Amino acid replacements in a minibinder designed against the mRNA interferase RelE/StbE

The target was the mRNA interferase RelE/StbE from Actinomycetes.

Target sequence used: MYRIEFTERAAAQRDALPETSRKLLVQGMAKLAEAPFTPVSQAFGGEDMRVVSVAPGLTVRYLVHRAFLIPLSLASLDQSLIYE

Starting binder sequence: MNLKEYEKQFEKLEKEAEEIEKEAENAENDPELRKKILSLASKASMYATQLPIDARKLFLPNKDEEEYEKLQDILDRFNKEASKLGRLLDKFQ

Predicted structure:
């Protein structure tokens, strides 16, 4: 099982999320730590640099390094297509 | 952000990465350097996350294919820089 270590930037993004989204992120990251190379994630820029959707509209870019799973940045997708 | 702003931010990040790479040549298991590497990789990843959003917004009104392609090139560069920084982390702990 990998240890989760947020960078300062990713931690700030996590803490700025609405409570519901933050809970989904935490739950999704816990599952991801069991299998960081899960088939639903994709490599970007390198084999250990990955991106995954942990919940609808919530994506994480992360690094897998030794025993760590390290979120680097988060994105909360804007679902405003209905009204824009 | 527009194309010129992304070019400027990439040039700045590339220089920061070069300086960190030189620092890493002379360091052993330095926790502060590890933190610097991760911080810069995180910044590159933030730009890589935002750039496709901005590229789409810029493209829709103008249909400027050349600008869109240049933004995709810069996206690739941000991704590669983040990956290089991650590999640098493997090199010294």
């Amino acid at each position: 099982m990998y240890r989760i270590e947020f960078t300062e930037r990713a931690a700030a993004q996590r803490d700025a999320l609405p409570e519901t989204s933050r809970k989904l992120l935490v739950q999704g990251m816990a599952k991801l730590a069991e299998a960081p190379f899960t088939p639903v994630s994709q490599a970007f820029g390198g084999e250990d640099m990955r991106v995954v959707s942990v919940a609808p509209g919530l994506t994480v870019r992360y690094l897998v390094h030794r025993a760590f799973l390290i979120p680097l940045s988060l994105a909360s997708l804007d679902q405003s297509l209905i009204y824009e | 952000m527009n194309l010129k702003e992304y070019e400027k931010q990439f040039e700045k990040l590339e220089k920061e990465a070069e300086e960190i790479e030189k620092e890493a040549e002379n360091a052993e298991n330095d926790p502060e350097l590890r933190k610097k590497i991760l911080s810069l990789a995180s910044k590159a990843s933030m730009y890589a996350t935002q750039l496709p959003i901005d590229a789409r917004k810029l493209f829709l009104p103008n249909k400027d294919e050349e600008e869109y392609e240049k933004l995709q090139d810069i996206l690739d560069r941000f991704n590669k820089e983040a990956s290089k920084l991650g590999r640098l982390l493997d090199k010294f702990q």

All structures were computer-generated, and every effect on binding was predicted from them rather than measured.

The first step, N79Y+S83L, ranked far below the starting design, which remained the parent, meaning the best design so far. In the binder's third helix, N79 had rested against target F44 and hydrogen-bonded to target R61, while S83 had lain against target G45 and bonded to its backbone. The variant could not be placed reliably on the target. Larger side chains may have crowded this patch and removed its hydrogen bonds, but the two effects were not separated.

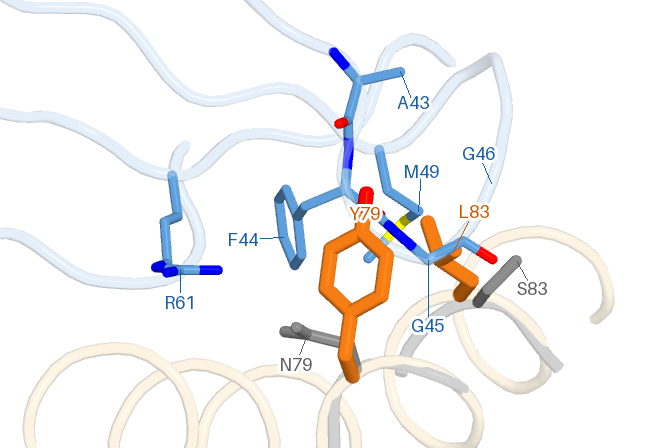
N79Y+S83L overlaid on the parent's pose near target F44, G45 and R61, with old side chains in gray, new ones in orange and target residues in blue. In every panel, a dashed line is a polar contact in that particular model; the description keeps to bonds found in a majority of the models.

L89E gave a large predicted loss. The leucine, further along the third helix, had leaned on target H65, and with glutamate in its place no dependable binding arrangement emerged. A charged group is costly to shield from water, so this contact probably called for a nonpolar side chain.

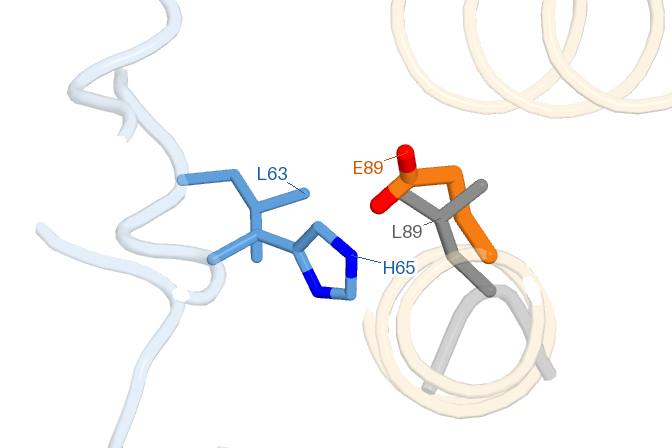
L89E overlaid on the parent's pose beside target L63 and H65.

S42V, in the binder's second helix, ranked much worse than the parent. The serine had fitted among target T7, R9 and L72, forming hydrogen bonds to T7 and to the backbone of L72. The valine variant had no well-defined position on the target. Valine lacks a hydroxyl and branches close to the main chain, so it probably both forfeited the bonds and fitted the space poorly.

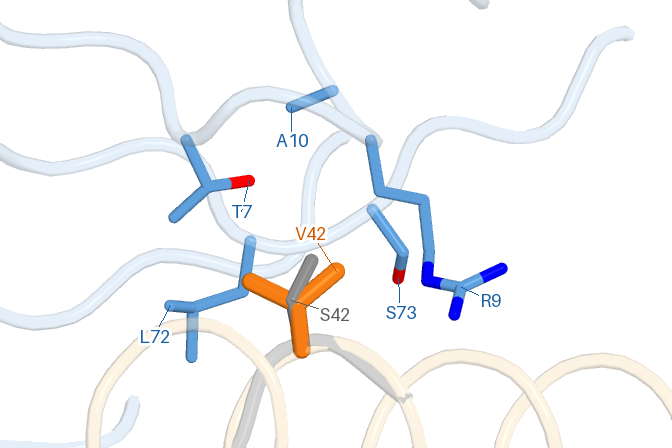
S42V superimposed on the parent's pose among target T7, R9 and L72.

K43E+Q93S ranked higher and became the parent. In the second helix, E43 lay against target R9 as the lysine had, and at the end of the binder S93 only grazed target R66, like the glutamine before it. A hydrogen bond from the backbone of binder S45 to target S73 was lost. Removing a positive charge beside R9 plausibly relieved repulsion, although no salt bridge appeared and the gain could not be assigned to either replacement alone.

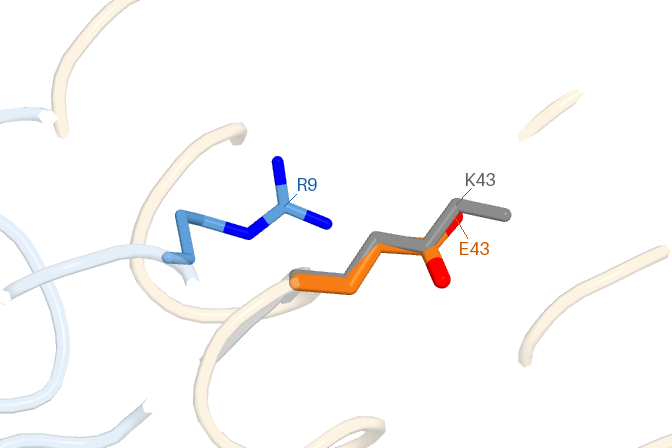
K43E beside target R9.

With K35Y, the design was expected to be a much weaker binder. K35, in the second helix, had formed a salt bridge with target E8, and the variant yielded no trustworthy complex. A neutral aromatic ring cannot supply that charge pairing, which suggested that the bridge helped hold the helix in place.

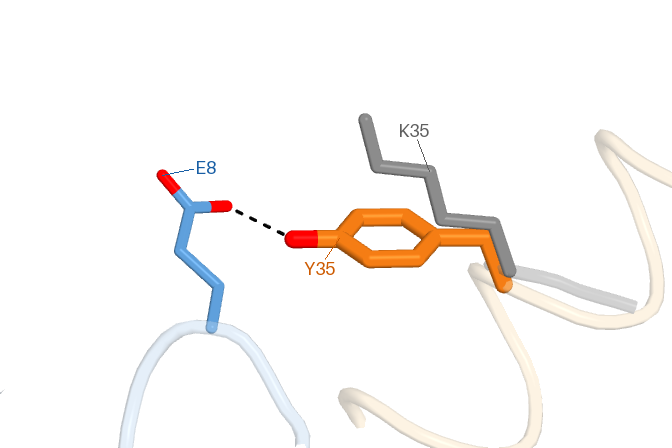
K35Y beside target E8.

L38G+A48E ranked far lower than the parent. Both positions lay in the second helix, where L38 had sat against target I70 and A48 had just reached target R61. How the variant would meet the target was left uncertain. Glycine removes a hydrophobic side chain and tends to loosen a helix, while glutamate adds bulk and charge, so either replacement could have been responsible.

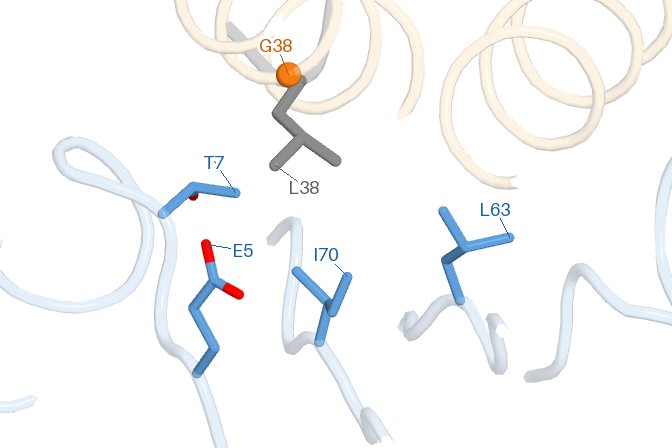
L38G overlaid on the parent's pose near target E5, T7, L63 and I70.

M46A left the ranking essentially unchanged and was not carried forward. The methionine, in the second helix, had made contact with target R9, and alanine still did so. The outer part of the methionine side chain therefore seemed to contribute little.

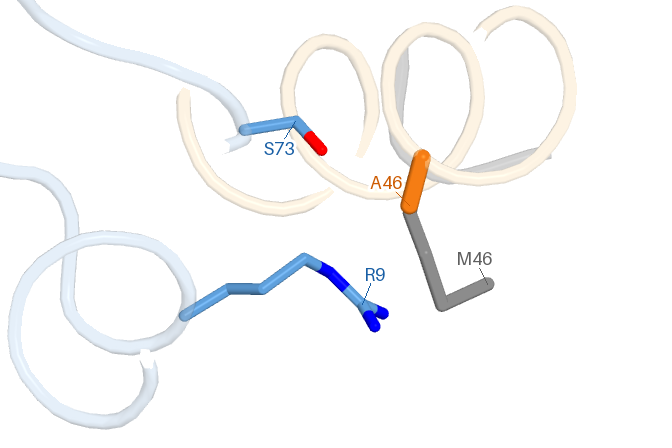
M46A near target R9 and S73.

The step L38F+F92L produced a large predicted loss. In the parent, L38 had contacted target I70, and F92, in the binder's terminal loop, had hydrogen-bonded through its backbone to target R66. No reliable placement was found for the variant. A rigid ring at position 38 may have been too bulky, or leucine at 92 may have shifted the loop, and this step did not distinguish between them.

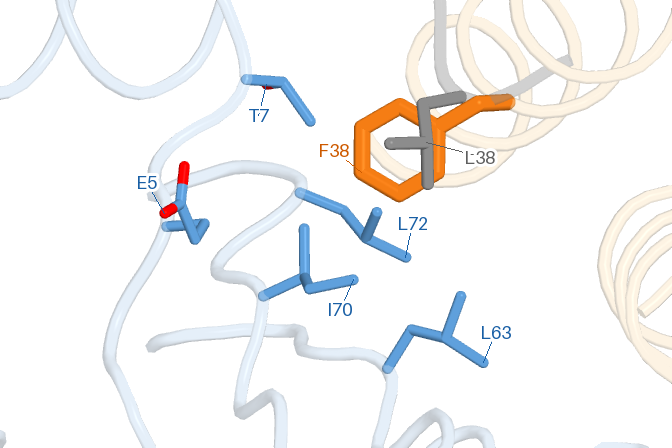
L38F near target T7, L63, I70 and L72.

S83G ranked better and joined K43E+Q93S in the parent. It gave up the serine's hydrogen bond to the backbone of target G45, leaving only glancing contact with target G45 and M49, so the contacts alone did not explain the gain. One possibility was that the third helix sat more comfortably against this glycine-containing target loop with no side chain in between. That would also fit the earlier loss with leucine here, although N79Y had accompanied it.

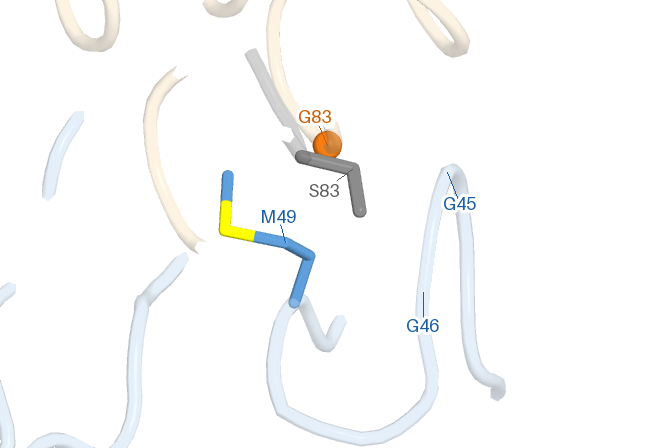
S83G facing target G45, G46 and M49.

A48E, made on its own, ranked far worse than the new parent. The alanine had hydrogen-bonded through its backbone to target R61. Glutamate lay against target F44 and R61 and formed a salt bridge with the arginine, but the hydrogen bond from binder N79 to R61 disappeared. The acid may have drawn R61 away from its existing partner or crowded the space beside F44. An added salt bridge was thus no guarantee of a predicted gain.

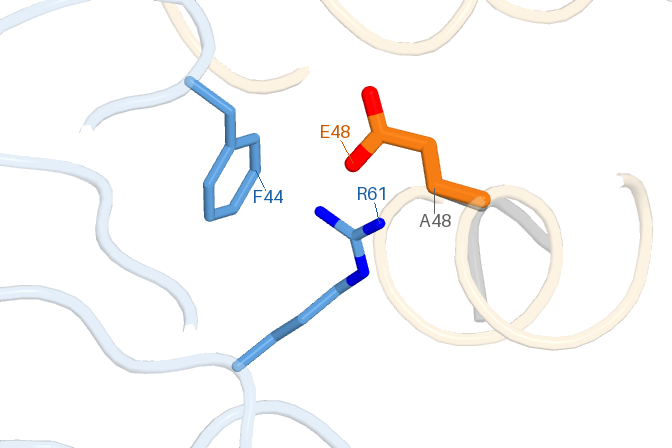
A48E beside target F44 and R61.

E43P+K57G was expected to be a far weaker binder than the parent. E43 had rested on target R9, whereas K57, later in the second helix, had no consistent contact with the target. The variant lacked a convincing bound arrangement. Proline interrupts a helix's backbone hydrogen bonding and glycine adds flexibility, so either or both may have destabilized the helix that supplied much of the interface.

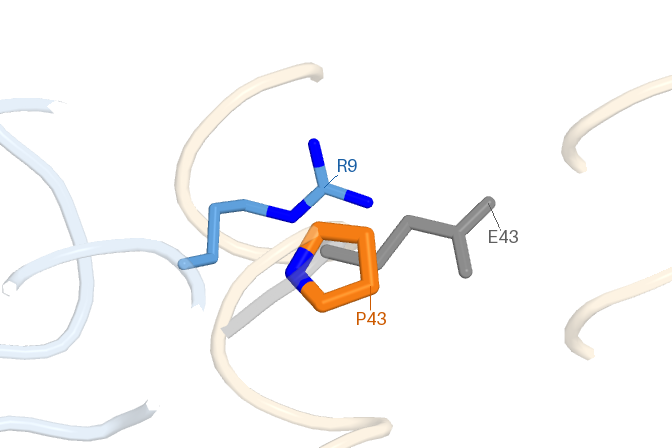
E43P beside target R9.

At the same two positions, E43V+K57R ranked about level with the parent, which was retained. V43 only brushed target R9, and R57 found no lasting partner on the target. Binder A41 took over a packing contact with target L72 from binder S42, and binder T49 lost its hydrogen bond to target S73. The tolerance of valine suggested that position 43 did not need an acid, and that any benefit of K43E had come from removing the lysine.

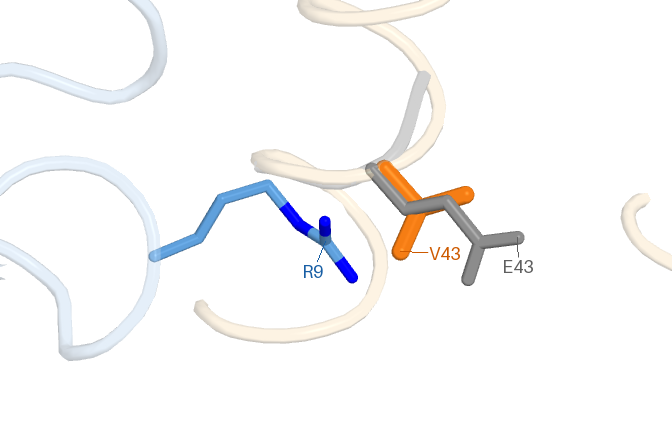
E43V beside target R9.

A large predicted loss followed S42V+S45D. Binder S42 had been hydrogen-bonded to target T7 and L72, while S45, a helical turn away, had nestled against target R61 and L72 and, in this parent, bonded through its backbone to target S73. The variant could not be positioned with confidence. Since S42V alone had already ranked far lower, the step said little about aspartate, except that an acid near R61 did not compensate.

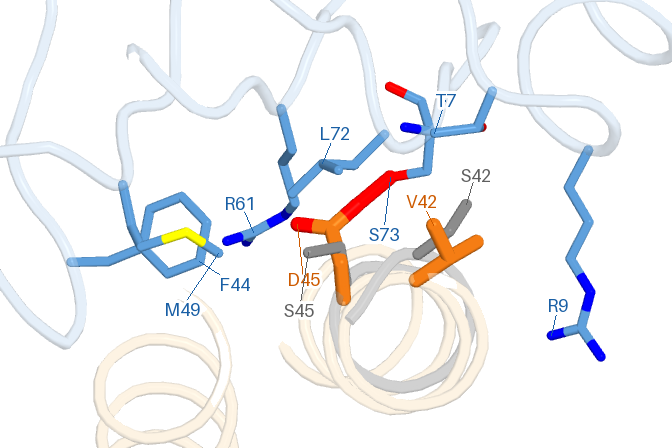
S42V+S45D among target T7, R9, R61, L72 and S73.

L38M+S45T ranked much lower than the parent. M38 kept the leucine's contact with target I70 and also reached target E5 and T7, while T45 pressed against target F44 and S73 as well as R61 and L72. However, the hydrogen bonds from binder T49 to target S73 and from binder N79 to target R61 were lost. The longer methionine, the branched threonine or both may have nudged the surfaces out of register, at a cost that the added packing did not repay.

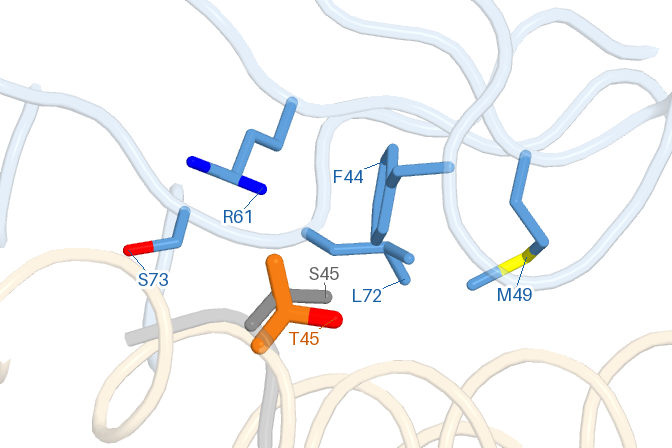
S45T near target F44, R61, L72 and S73.

The S42D variant was expected to be a much weaker binder. It had no dependable fit to the target, where the serine had been enclosed by target T7, R9 and L72. Although the nearby arginine might seem to invite an acid, a charged aspartate is larger than serine and its side chain cannot donate a hydrogen bond. Together with S42V, this pointed to a need for a small hydroxyl-bearing residue.

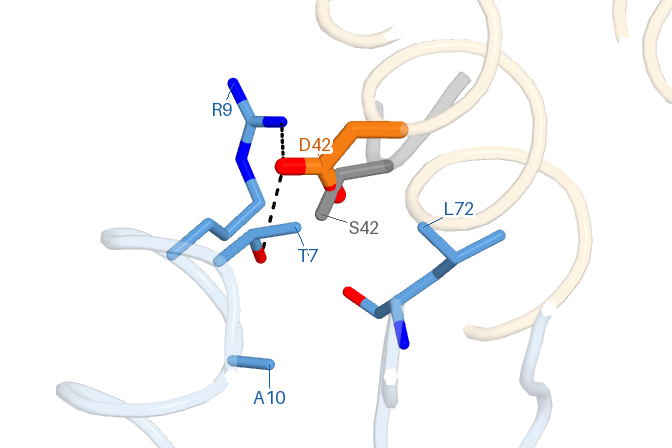
S42D among target T7, R9, A10 and L72.

M46Q brought a predicted gain and was kept. Glutamine preserved the methionine's contact with target R9, extended to target S73 and formed a hydrogen bond with target Q13. Its reach is similar to that of methionine, but it ends in a polar amide. Because alanine here had made little difference, the gain probably came from these new interactions rather than from the removal of methionine.

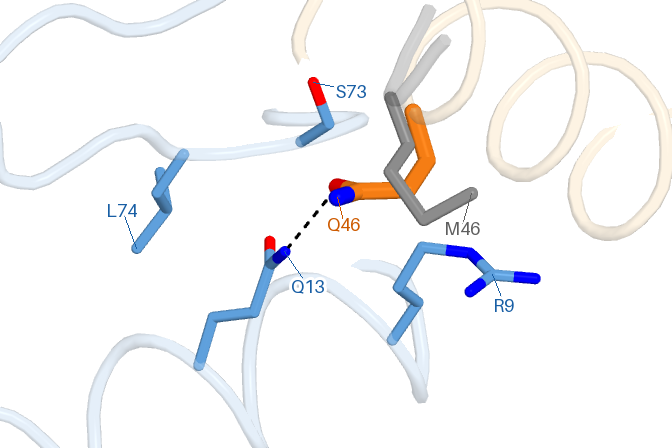
M46Q near target R9, Q13 and S73.

The best design overall carried K43E+M46Q+S83G+Q93S. It ranked far higher than the starting design, and its interface was predicted with confidence.

Final binder sequence: MNLKEYEKQFEKLEKEAEEIEKEAENAENDPELRKKILSLASEASQYATQLPIDARKLFLPNKDEEEYEKLQDILDRFNKEAGKLGRLLDKFS

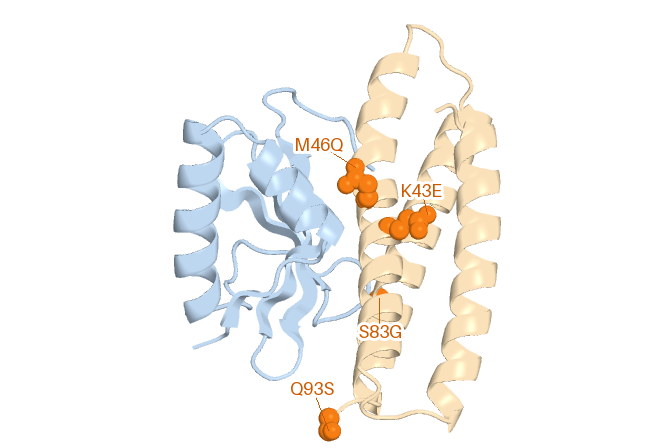
The whole final complex, with the target in pale blue, the binder in pale orange and the side chains that differ from the start as orange spheres.

The predictions favored a binder whose second helix lay closely along the target's strands and neighboring helix. In the final model, binder R34 and K35 paired with target E5 and E8, binder L38 covered target I70, and binder S42, S45 and T49 hydrogen-bonded to the patch formed by target T7, R61, L72 and S73. Single replacements supported a positive charge at 35, serine at 42, a small residue at 48 and a long polar side chain at 46 that could reach target Q13. The evidence for keeping L38 and S45, and for avoiding a positive charge at 43, was weaker because it came from combined replacements.

In the third helix, the predictions favored glycine at 83 facing target G45 and a nonpolar leucine at 89 against target H65, with the bond from binder N79 to target R61 left intact. The backbone of binder D90 and F92 held target R66. The changes to avoid, on this computed evidence, were acids at 42, 48 or 89, probably proline or glycine in the second helix, and added bulk that won new contacts at the expense of the hydrogen bonds around target R61 and S73.